# Mutating an antibody Fv against a PH domain-containing protein

The target was a PH domain-containing protein from the Terrabacteria group.

Target sequence: MKNVTKDERENWIINIENTASTISSQLGSAVVDGVFQRYGAHSVENLNPSDLPDVFSELYAIEADLR

Starting Fv, with VH and VL each numbered sequentially: VH: QVQLVQSGAEVKETGESLNISCKVSGNSYTYFSVSWVRQMPGNGLEWMGRISLDLSKANYRPSFQGHVTISADKSTSTAYLQWRSLKASDTAMYYCARRVYYSGSSSSENKETGIWGQGTMVTVSS VL: EIVMTQSPLTLPVTPGAPASISCRSSQSLLVNPNFSFLDWYLQKPGQSPQLLIYLASNRASGVPDRFSGSGSGTDFTLKISRVEAEDVGVYYCMQTVYPIDFGQGTRLEIK

A model of the two together, with the target as the first chain:
Amino acid sequence: MKNVTKDERENWIINIENTASTISSQLGSAVVDGVFQRYGAHSVENLNPSDLPDVFSELYAIEADLR
Amino acid sequence: QVQLVQSGAEVKETGESLNISCKVSGNSYTYFSVSWVRQMPGNGLEWMGRISLDLSKANYRPSFQGHVTISADKSTSTAYLQWRSLKASDTAMYYCARRVYYSGSSSSENKETGIWGQGTMVTVSS
Amino acid sequence: EIVMTQSPLTLPVTPGAPASISCRSSQSLLVNPNFSFLDWYLQKPGQSPQLLIYLASNRASGVPDRFSGSGSGTDFTLKISRVEAEDVGVYYCMQTVYPIDFGQGTRLEIK
Repeated sequence: MKNVTKDERENWIINIENTASTISSQLGSAVVDGVFQRYGAHSVENLNPSDLPDVFSELYAIEADLR
Repeated sequence: QVQLVQSGAEVKETGESLNISCKVSGNSYTYFSVSWVRQMPGNGLEWMGRISLDLSKANYRPSFQGHVTISADKSTSTAYLQWRSLKASDTAMYYCARRVYYSGSSSSENKETGIWGQGTMVTVSS
Repeated sequence: EIVMTQSPLTLPVTPGAPASISCRSSQSLLVNPNFSFLDWYLQKPGQSPQLLIYLASNRASGVPDRFSGSGSGTDFTLKISRVEAEDVGVYYCMQTVYPIDFGQGTRLEIK
């Protein structure tokens, strides 16, 4: 497990939010909520910083299906 | 635990149709997509396309567009790869794979990493 | 149309020695300024492929720490610090930026 700096955390959160917004607009918020729930979170702010890269990767893979 | 179970090996002749399947069992994900990957004898891996089980919409590598059909039945959690008319060059191993989900969680008990089916060997003779 | 080029295509290695496999993409795999969408897979003889490394440098769950990935943008390296007999197989890099594509594979052999 890798510690995430404050600047890295902020960058991951911005990218997660942008990707999640795209997914929610096309598939509904339940898909995004499901991803967060597997990491024990209700929102991006609740995510453990060490999980942020994994959460982004999952959301990015879903967004890629939309393109 | 999620598993992808593929239909059995096929021996066919040129011009015949074929439908092979990939059943997703134990799915705990809200969203799921399946890719199909071809491996011709002695060759590397080639991504063919993917389908979202939720959208029932496929995306194809351009070289496979029109040659195969990728479909899904969400009610049975099954993805399909179909040929209307097989060619000898379709002889290959075919894998279904979960769209790569990056599960590097710190918990070793929740190992949910890239999942591949066992493969379906398709042999097409002239 | 991103072309993925691996080298070497065949890699004979003495047991216990380090190994290094290169993957180069014809276009940058960076998504936003900091994320390279490049994964590494191992296909052992007679088996389905298995994920080793994702996002260029992150080990998948259960992958031994002797495996490491590095690189960014267009040039990527997979390293094995001490090759073991169980590491025999074909290693593929794969990009997920514009339709998924694999490198040609690198066959690792014990010599």

Every structure and binding outcome described here was computed, and none was measured.

## Trial 1: VH Gly104 to Ser

With VH Gly104 to Ser introduced, predicted affinity held roughly steady. The starting design, the first parent, could not be placed reliably on the target, and the new serine in CDR-H3 found no lasting partner. The mutation was not kept.

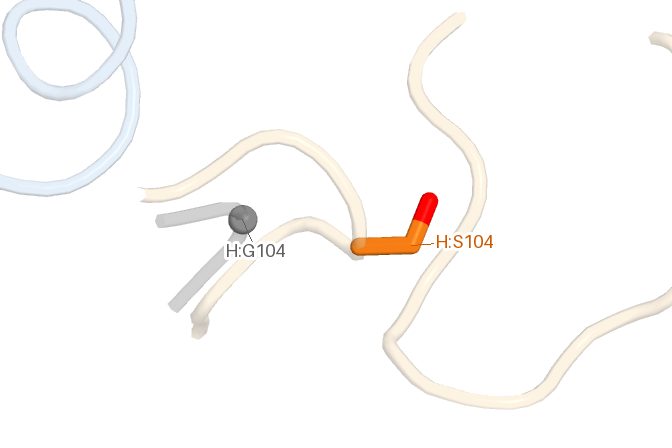
VH Gly104 to Ser, with the old binder overlaid on the new pose and the old residue gray and the new orange; target residues would be blue, but none is near enough to draw. These views use one predicted model apiece and draw its polar contacts as dashes; only those that persist from model to model count as bonds in the text.

## Trial 2: VH Ser33 to Arg

The VH Ser33 to Arg variant was predicted to bind more weakly than the parent. A long, positive side chain replaced a small hydroxyl-bearing one in CDR-H1. Neither model had a trustworthy pose, so contacts could not explain the decline. Serine stayed.

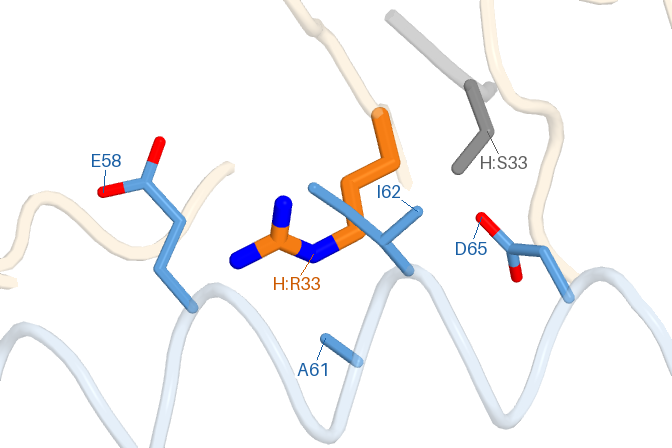
VH Ser33 to Arg, with target Glu58, Ala61, Ile62 and Asp65.

## Trial 3: VH Ser103 to Val

VH Ser103 to Val retained about the parent's predicted affinity. This CDR-H3 position became branched and hydrophobic, but the binding mode remained uncertain, and the parent was unchanged.

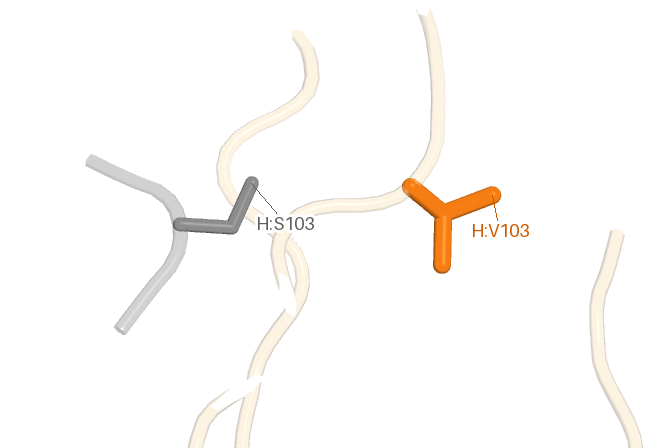
VH Ser103 to Val, with the old binder overlaid on the new pose and no target residue within drawing range.

## Trial 4: VH Asn59 to Tyr and VL Phe35 to Glu

With VH Asn59 to Tyr and VL Phe35 to Glu introduced, predicted affinity fell. CDR-H2 gained an aromatic ring, while CDR-L1 traded one for a negative charge. There was still no dependable pose, and neither mutation could be blamed alone. Both were dropped.

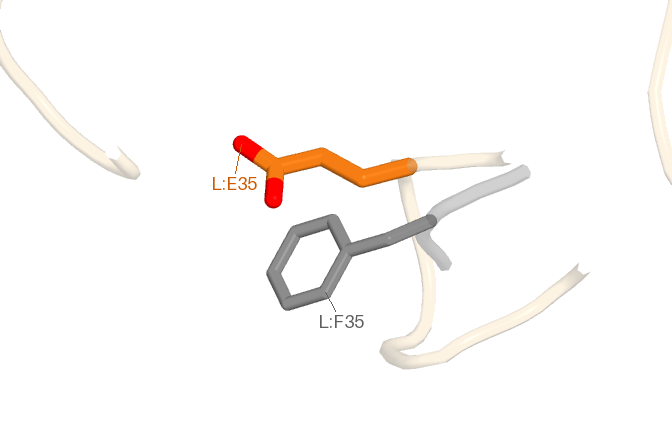
VL Phe35 to Glu, with the old binder overlaid on the new pose and no target residue nearby.

## Trial 5: VL Asn32 to Met

The modelled interaction of the VL Asn32 to Met variant gained strength over the parent. Where the parent had lacked a credible pose, the methionine in CDR-L1 now nestled against target Asn11, Trp12, Asn15 and Phe56.

Methionine is flexible and nonpolar, so it can mould itself to aromatic rings without the cost of burying asparagine's polar amide. That probably gave the loop an anchor on these helical residues. This variant became the parent.

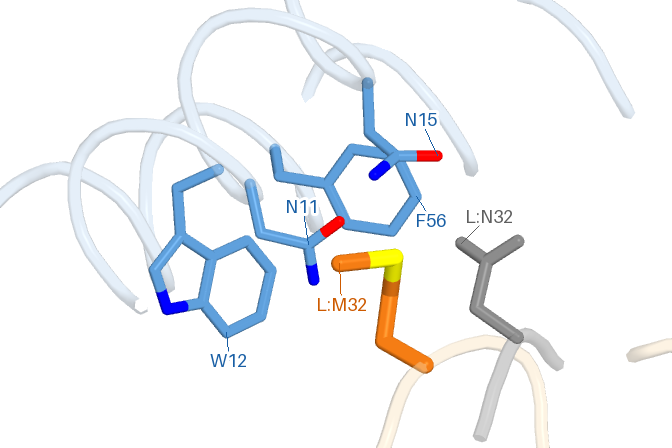
VL Asn32 to Met, with the old binder overlaid on the new pose, beside target Asn11, Trp12, Asn15 and Phe56.

## Trial 6: VH Ser106 to Arg and VL Phe35 to Ile

VH Ser106 to Arg together with VL Phe35 to Ile improved predicted affinity. In CDR-H3, the serine had made no persistent contact, whereas arginine reached target Asp51 and formed a salt bridge. In CDR-L1, isoleucine lay against target Trp12 and Pro53, as phenylalanine had.

Elsewhere, VH Arg99 gained a salt bridge to target Asp65, and VL Val97 a backbone hydrogen bond to target Arg67. Better pairing with the target's acidic residues may have helped, but the mutations were not tested separately. Both were carried forward.

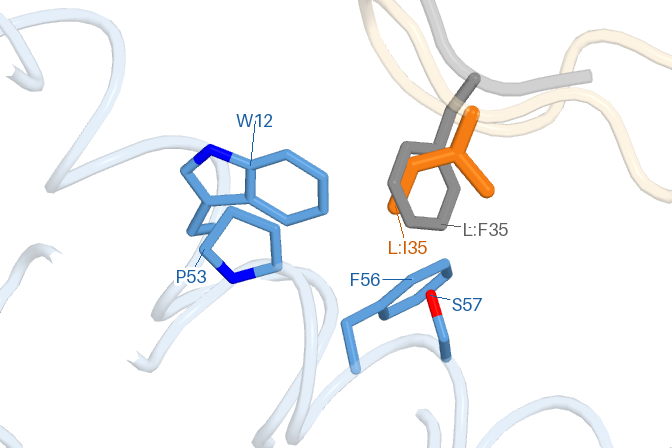
VL Phe35 to Ile, with target Trp12, Pro53, Phe56 and Ser57.

## Trial 7: VH Thr30 to Pro

With VH Thr30 to Pro introduced, predicted affinity rose. The CDR-H1 threonine had only grazed target Ala30 and Val31, while proline settled on target Gly34 and Val35. Next door, VH Tyr29 gained packing against target Glu58 and Ile62, although VH Tyr31 lost its contact with target Val31.

A glycine leaves room on a helix surface for a compact ring. Proline also restricts its own backbone, which may have helped position the neighboring tyrosine. The mutation joined the parent.

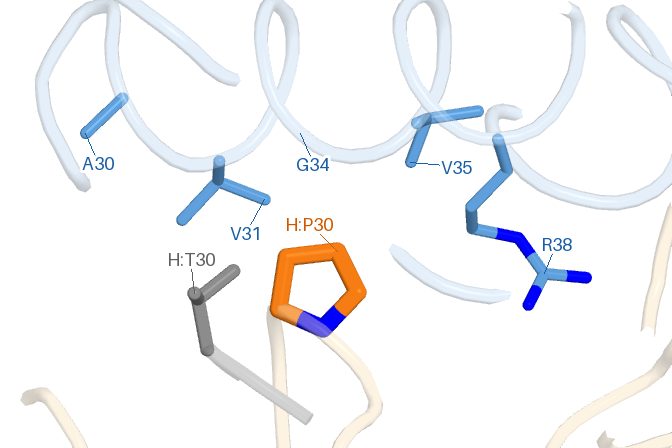
VH Thr30 to Pro, with target Ala30, Val31, Gly34, Val35 and Arg38.

## Trial 8: VH Arg106 to Lys and VH Ser107 to Asp

The variant with VH Arg106 to Lys and VH Ser107 to Asp kept about the parent's predicted binding strength. Lysine preserved the arginine's packing on target Tyr39 but not its salt bridge to target Asp51. Aspartate lost the serine's hydrogen bond to target Arg38 and found no stable replacement, despite its complementary charge.

These CDR-H3 bonds therefore seemed dispensable, perhaps because water competes well for exposed polar groups. Neither mutation was kept.

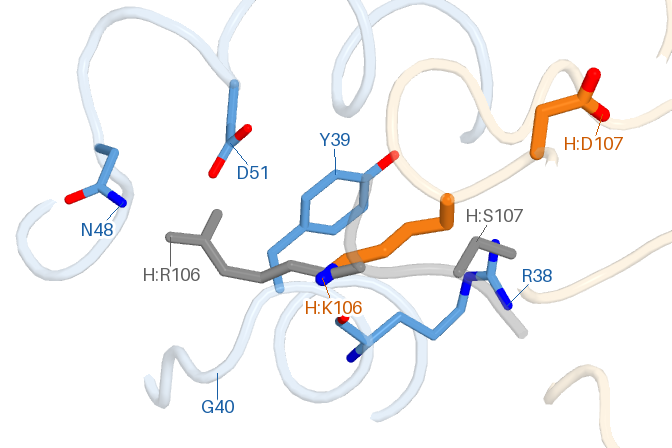
VH Arg106 to Lys and VH Ser107 to Asp, with target Arg38, Tyr39, Gly40, Asn48 and Asp51.

## Trial 9: VH Ser103 to Gly and VL Pro99 to Gly

VH Ser103 to Gly with VL Pro99 to Gly improved on the parent's predicted affinity. The CDR-H3 serine had made a backbone hydrogen bond to target Tyr39 and rested on target Asp54. Glycine merely brushed those residues and target Arg38 and Glu58. VL position 99, in CDR-L3, had no consistent contact before or after.

The contacts did not explain the gain. Glycine's backbone freedom may have relieved strain in either loop. Both mutations passed into the parent.

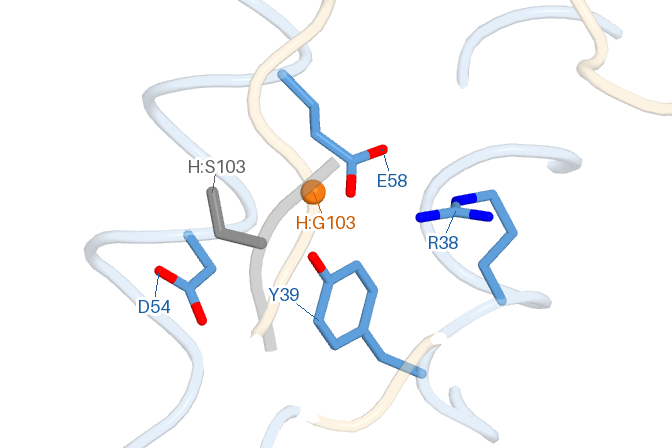
VH Ser103 to Gly, with target Arg38, Tyr39, Asp54 and Glu58.

## Trial 10: VH Ser108 to Gly and VH Thr113 to Ser

With VH Ser108 to Gly and VH Thr113 to Ser introduced, predicted affinity was essentially unchanged. Neither CDR-H3 position engaged the target steadily in either design, so trimming them presumably cost the interface little. The parent stood.

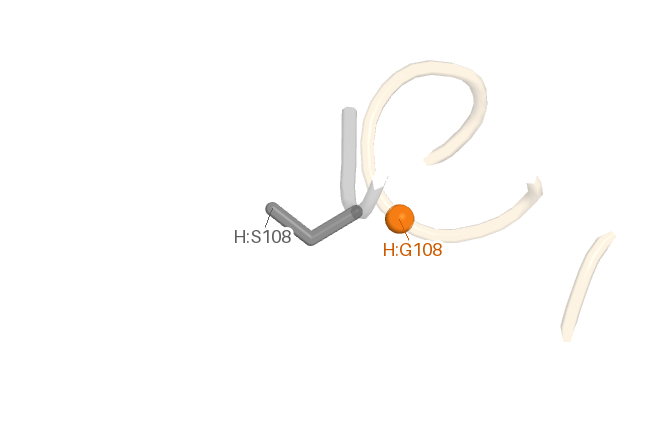
VH Ser108 to Gly, with no target residue close enough to show.

## Trial 11: VH Tyr29 to Leu and VL Thr96 to Ser

The variant with VH Tyr29 to Leu and VL Thr96 to Ser lost predicted strength against the parent. The CDR-H1 tyrosine had packed against target Arg38, Glu58 and Ile62 and hydrogen-bonded to that glutamate. Leucine kept only the packing on target Arg38, and VH Pro30 lost its hold on target Val35.

In CDR-L3, serine skimmed target Ala64 just as threonine had. The shorter, hydroxyl-free leucine was thus the likelier cause, though this pair could not prove it. Both mutations were discarded.

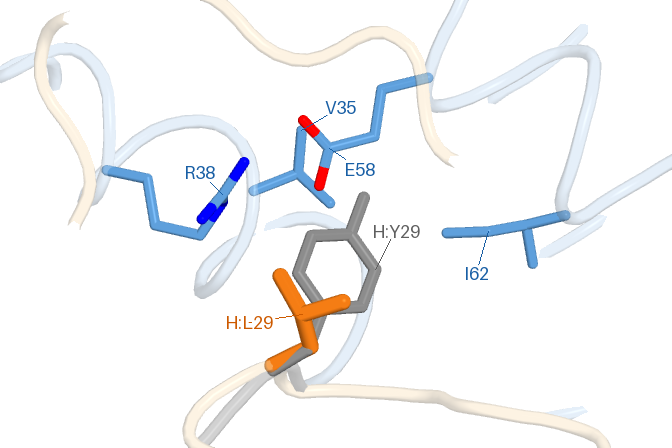
VH Tyr29 to Leu, with target Val35, Arg38, Glu58 and Ile62.

## Trial 12: VH Tyr29 to Leu and VH Leu55 to Ile

VH Tyr29 to Leu combined with VH Leu55 to Ile diminished predicted affinity. Leu29 made only glancing contact with target Arg38 and none of the tyrosine's other interactions. In CDR-H2, isoleucine maintained the hydrophobic contact with target Leu27, and VH Lys57 gained a hydrogen bond to the backbone of target Leu66.

That new bond apparently did not make up for the missing tyrosine. The parent was retained.

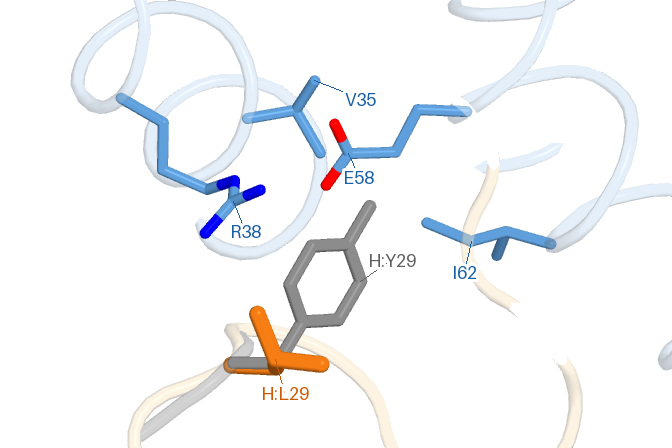
VH Tyr29 to Leu in the double mutant, with target Val35, Arg38, Glu58 and Ile62.

## Trial 13: VL Val97 to Tyr

With VL Val97 to Tyr introduced, predicted affinity fell sharply. The CDR-L3 tyrosine kept valine's backbone hydrogen bond to target Arg67 and added packing against that residue and target Tyr60, but the whole pose shifted.

VH Ser52 now lay against target Asp65, and backbone hydrogen bonds linked VH Tyr102 to target Ser57 and VL Pro33 to target Asn15. Meanwhile, VH Tyr29 lost its packing on target Arg38 and its hydrogen bond to target Glu58, and VH Pro30 left target Gly34. The bulky ring seemed to win local contacts at the price of unseating CDR-H1. Valine stayed.

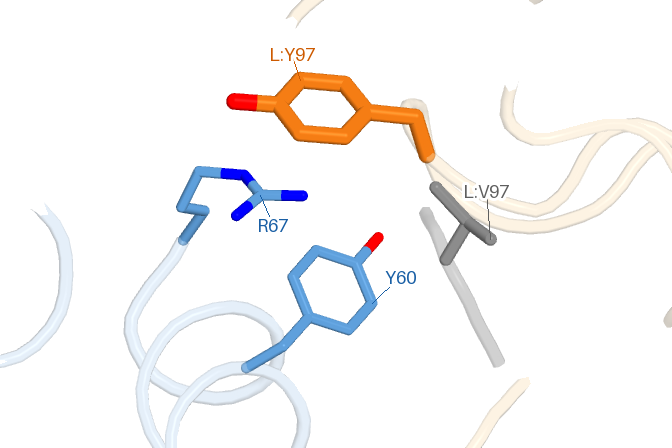
VL Val97 to Tyr, with target Tyr60 and Arg67.

## Trial 14: VH Ser52 to Thr

The VH Ser52 to Thr variant roughly matched the parent's modelled binding strength. The CDR-H2 serine had lightly touched target Leu27 and Asp65, and threonine lightly touched target Leu27 and Leu66. VH Tyr31 lost its packing on target Leu66. The extra methyl group appeared tolerable at this marginal position, but it was not adopted.

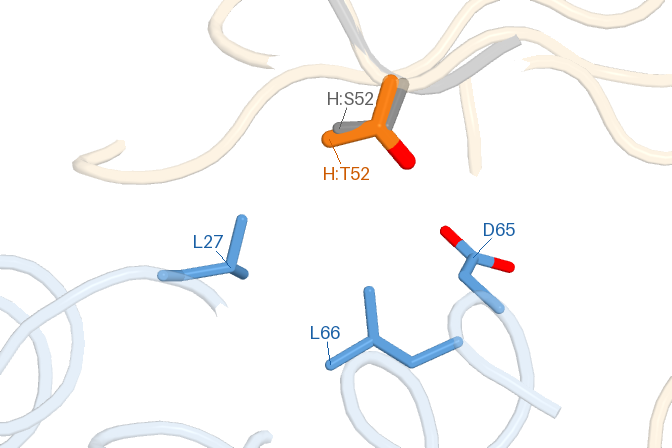
VH Ser52 to Thr, with target Leu27, Asp65 and Leu66.

## Trial 15: VH Tyr29 to Leu

VH Tyr29 to Leu, made alone, lowered predicted affinity. Leucine scarcely reached target Arg38, the interactions with target Glu58 and Ile62 disappeared, and VH Tyr31 came away from target Leu66.

This isolated the mutation shared by trials 11 and 12 and showed that it sufficed for a predicted loss. Hydrophobicity alone did not seem to replace a ring that both spanned the gap between target helices and donated a hydrogen bond. Tyrosine remained.

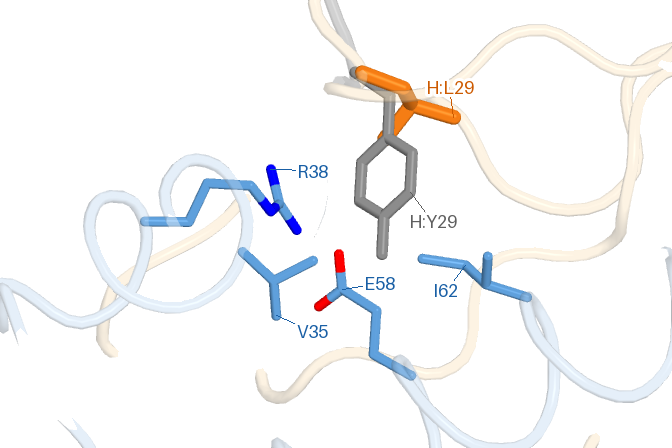
VH Tyr29 to Leu alone, with target Val35, Arg38, Glu58 and Ile62.

## Trial 16: VH Tyr29 to Trp and VH Gly103 to Asp

With VH Tyr29 to Trp and VH Gly103 to Asp introduced, predicted affinity dropped steeply. Tryptophan packed against target Arg38 but, like leucine, missed target Glu58 and Ile62. Of the glycine's light contacts, aspartate retained only target Arg38. VH Tyr31 regained packing on target Val31.

A larger aromatic did not reproduce tyrosine's fit, and the new carboxylate may have been repelled by target Asp54 and Glu58. Their shares of the loss could not be separated, and neither was kept.

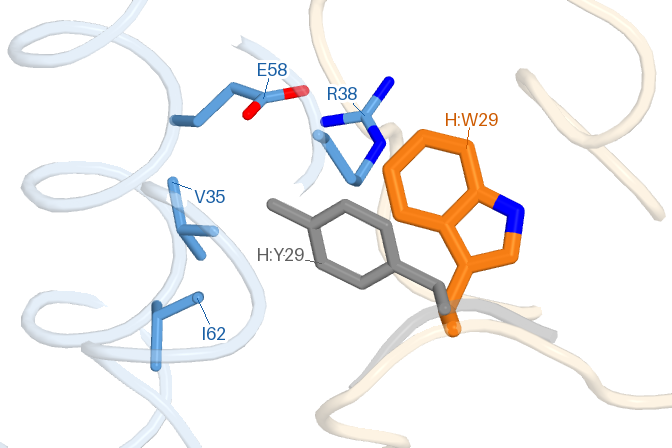
VH Tyr29 to Trp, with target Val35, Arg38, Glu58 and Ile62.

## Trial 17: VH Ser56 to Leu

The VH Ser56 to Leu variant kept about the predicted strength of the parent. Neither residue made sustained contact from this CDR-H2 position, so the added hydrophobic surface apparently had nothing to bury against. The parent stood.

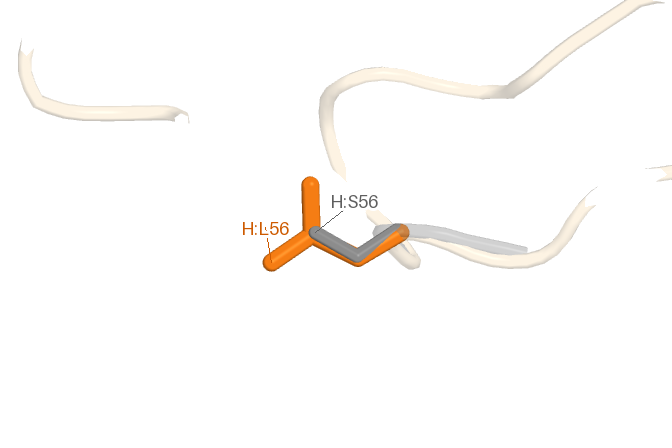
VH Ser56 to Leu, with no target residue near enough to draw.

## What this target wants from a binder

The best design was the one from trial 9, with a confidently modelled interface and far better predicted binding than the start. It carried VH Thr30 to Pro, Ser103 to Gly and Ser106 to Arg, and VL Asn32 to Met, Phe35 to Ile and Pro99 to Gly.

Final sequence: VH: QVQLVQSGAEVKETGESLNISCKVSGNSYPYFSVSWVRQMPGNGLEWMGRISLDLSKANYRPSFQGHVTISADKSTSTAYLQWRSLKASDTAMYYCARRVYYGGSRSSENKETGIWGQGTMVTVSS VL: EIVMTQSPLTLPVTPGAPASISCRSSQSLLVMPNISFLDWYLQKPGQSPQLLIYLASNRASGVPDRFSGSGSGTDFTLKISRVEAEDVGVYYCMQTVYGIDFGQGTRLEIK

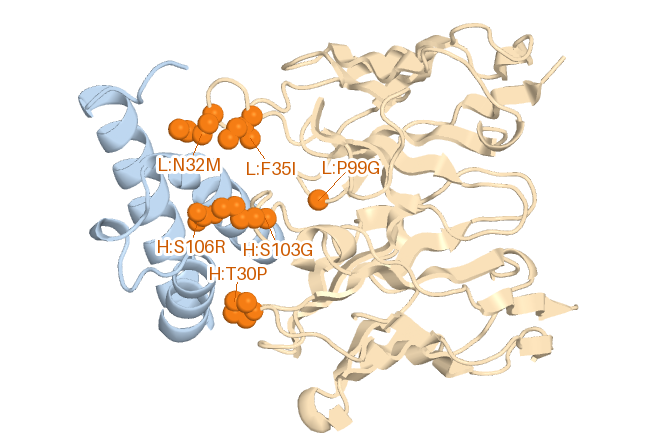
The whole final complex, with the target pale blue, the binder pale orange and the side chains that differ from the start as orange spheres.

The predictions favored nonpolar CDR-L1 side chains on the target's aromatic residues. VL Met32, whose benefit was seen in isolation, covered target Trp12, Asn15 and Phe56. Around it, VL Ile35 met target Trp12, VL Val31 met target Phe56 and Tyr60, and VL Phe37 met target Tyr60 and Ala61.

In CDR-H1, they favored compact VH Pro30 over target Gly34 and Val35, and tyrosine at VH 29 for packing on target Arg38, Glu58 and Ile62 while hydrogen-bonding to the glutamate. VH Tyr31 lay against target Leu27, Ile62, Asp65 and Leu66, and VH Leu55 also covered target Leu27.

Target Asp65 was the modelled polar hub, best served by cations and hydroxyls: salt bridges from VH Arg50 and Arg99, and hydrogen bonds from VH Tyr31 and Ser33. Of these, only Ser33 was mutated. The bonds from VH Arg106 to target Asp51 and from VH Ser107 to target Arg38 appeared less critical. Glycines at VH 103 and VL 99 were favored as a pair.

The predictions argued against leucine at VH 29, arginine at VH 33 and a bulky ring at VL 97, where valine already made the backbone bond to target Arg67. Tryptophan at VH 29 with aspartate at VH 103 was strongly disfavored, and tyrosine at VH 59 with glutamate at VL 35 also fared worse, though without a reliable pose.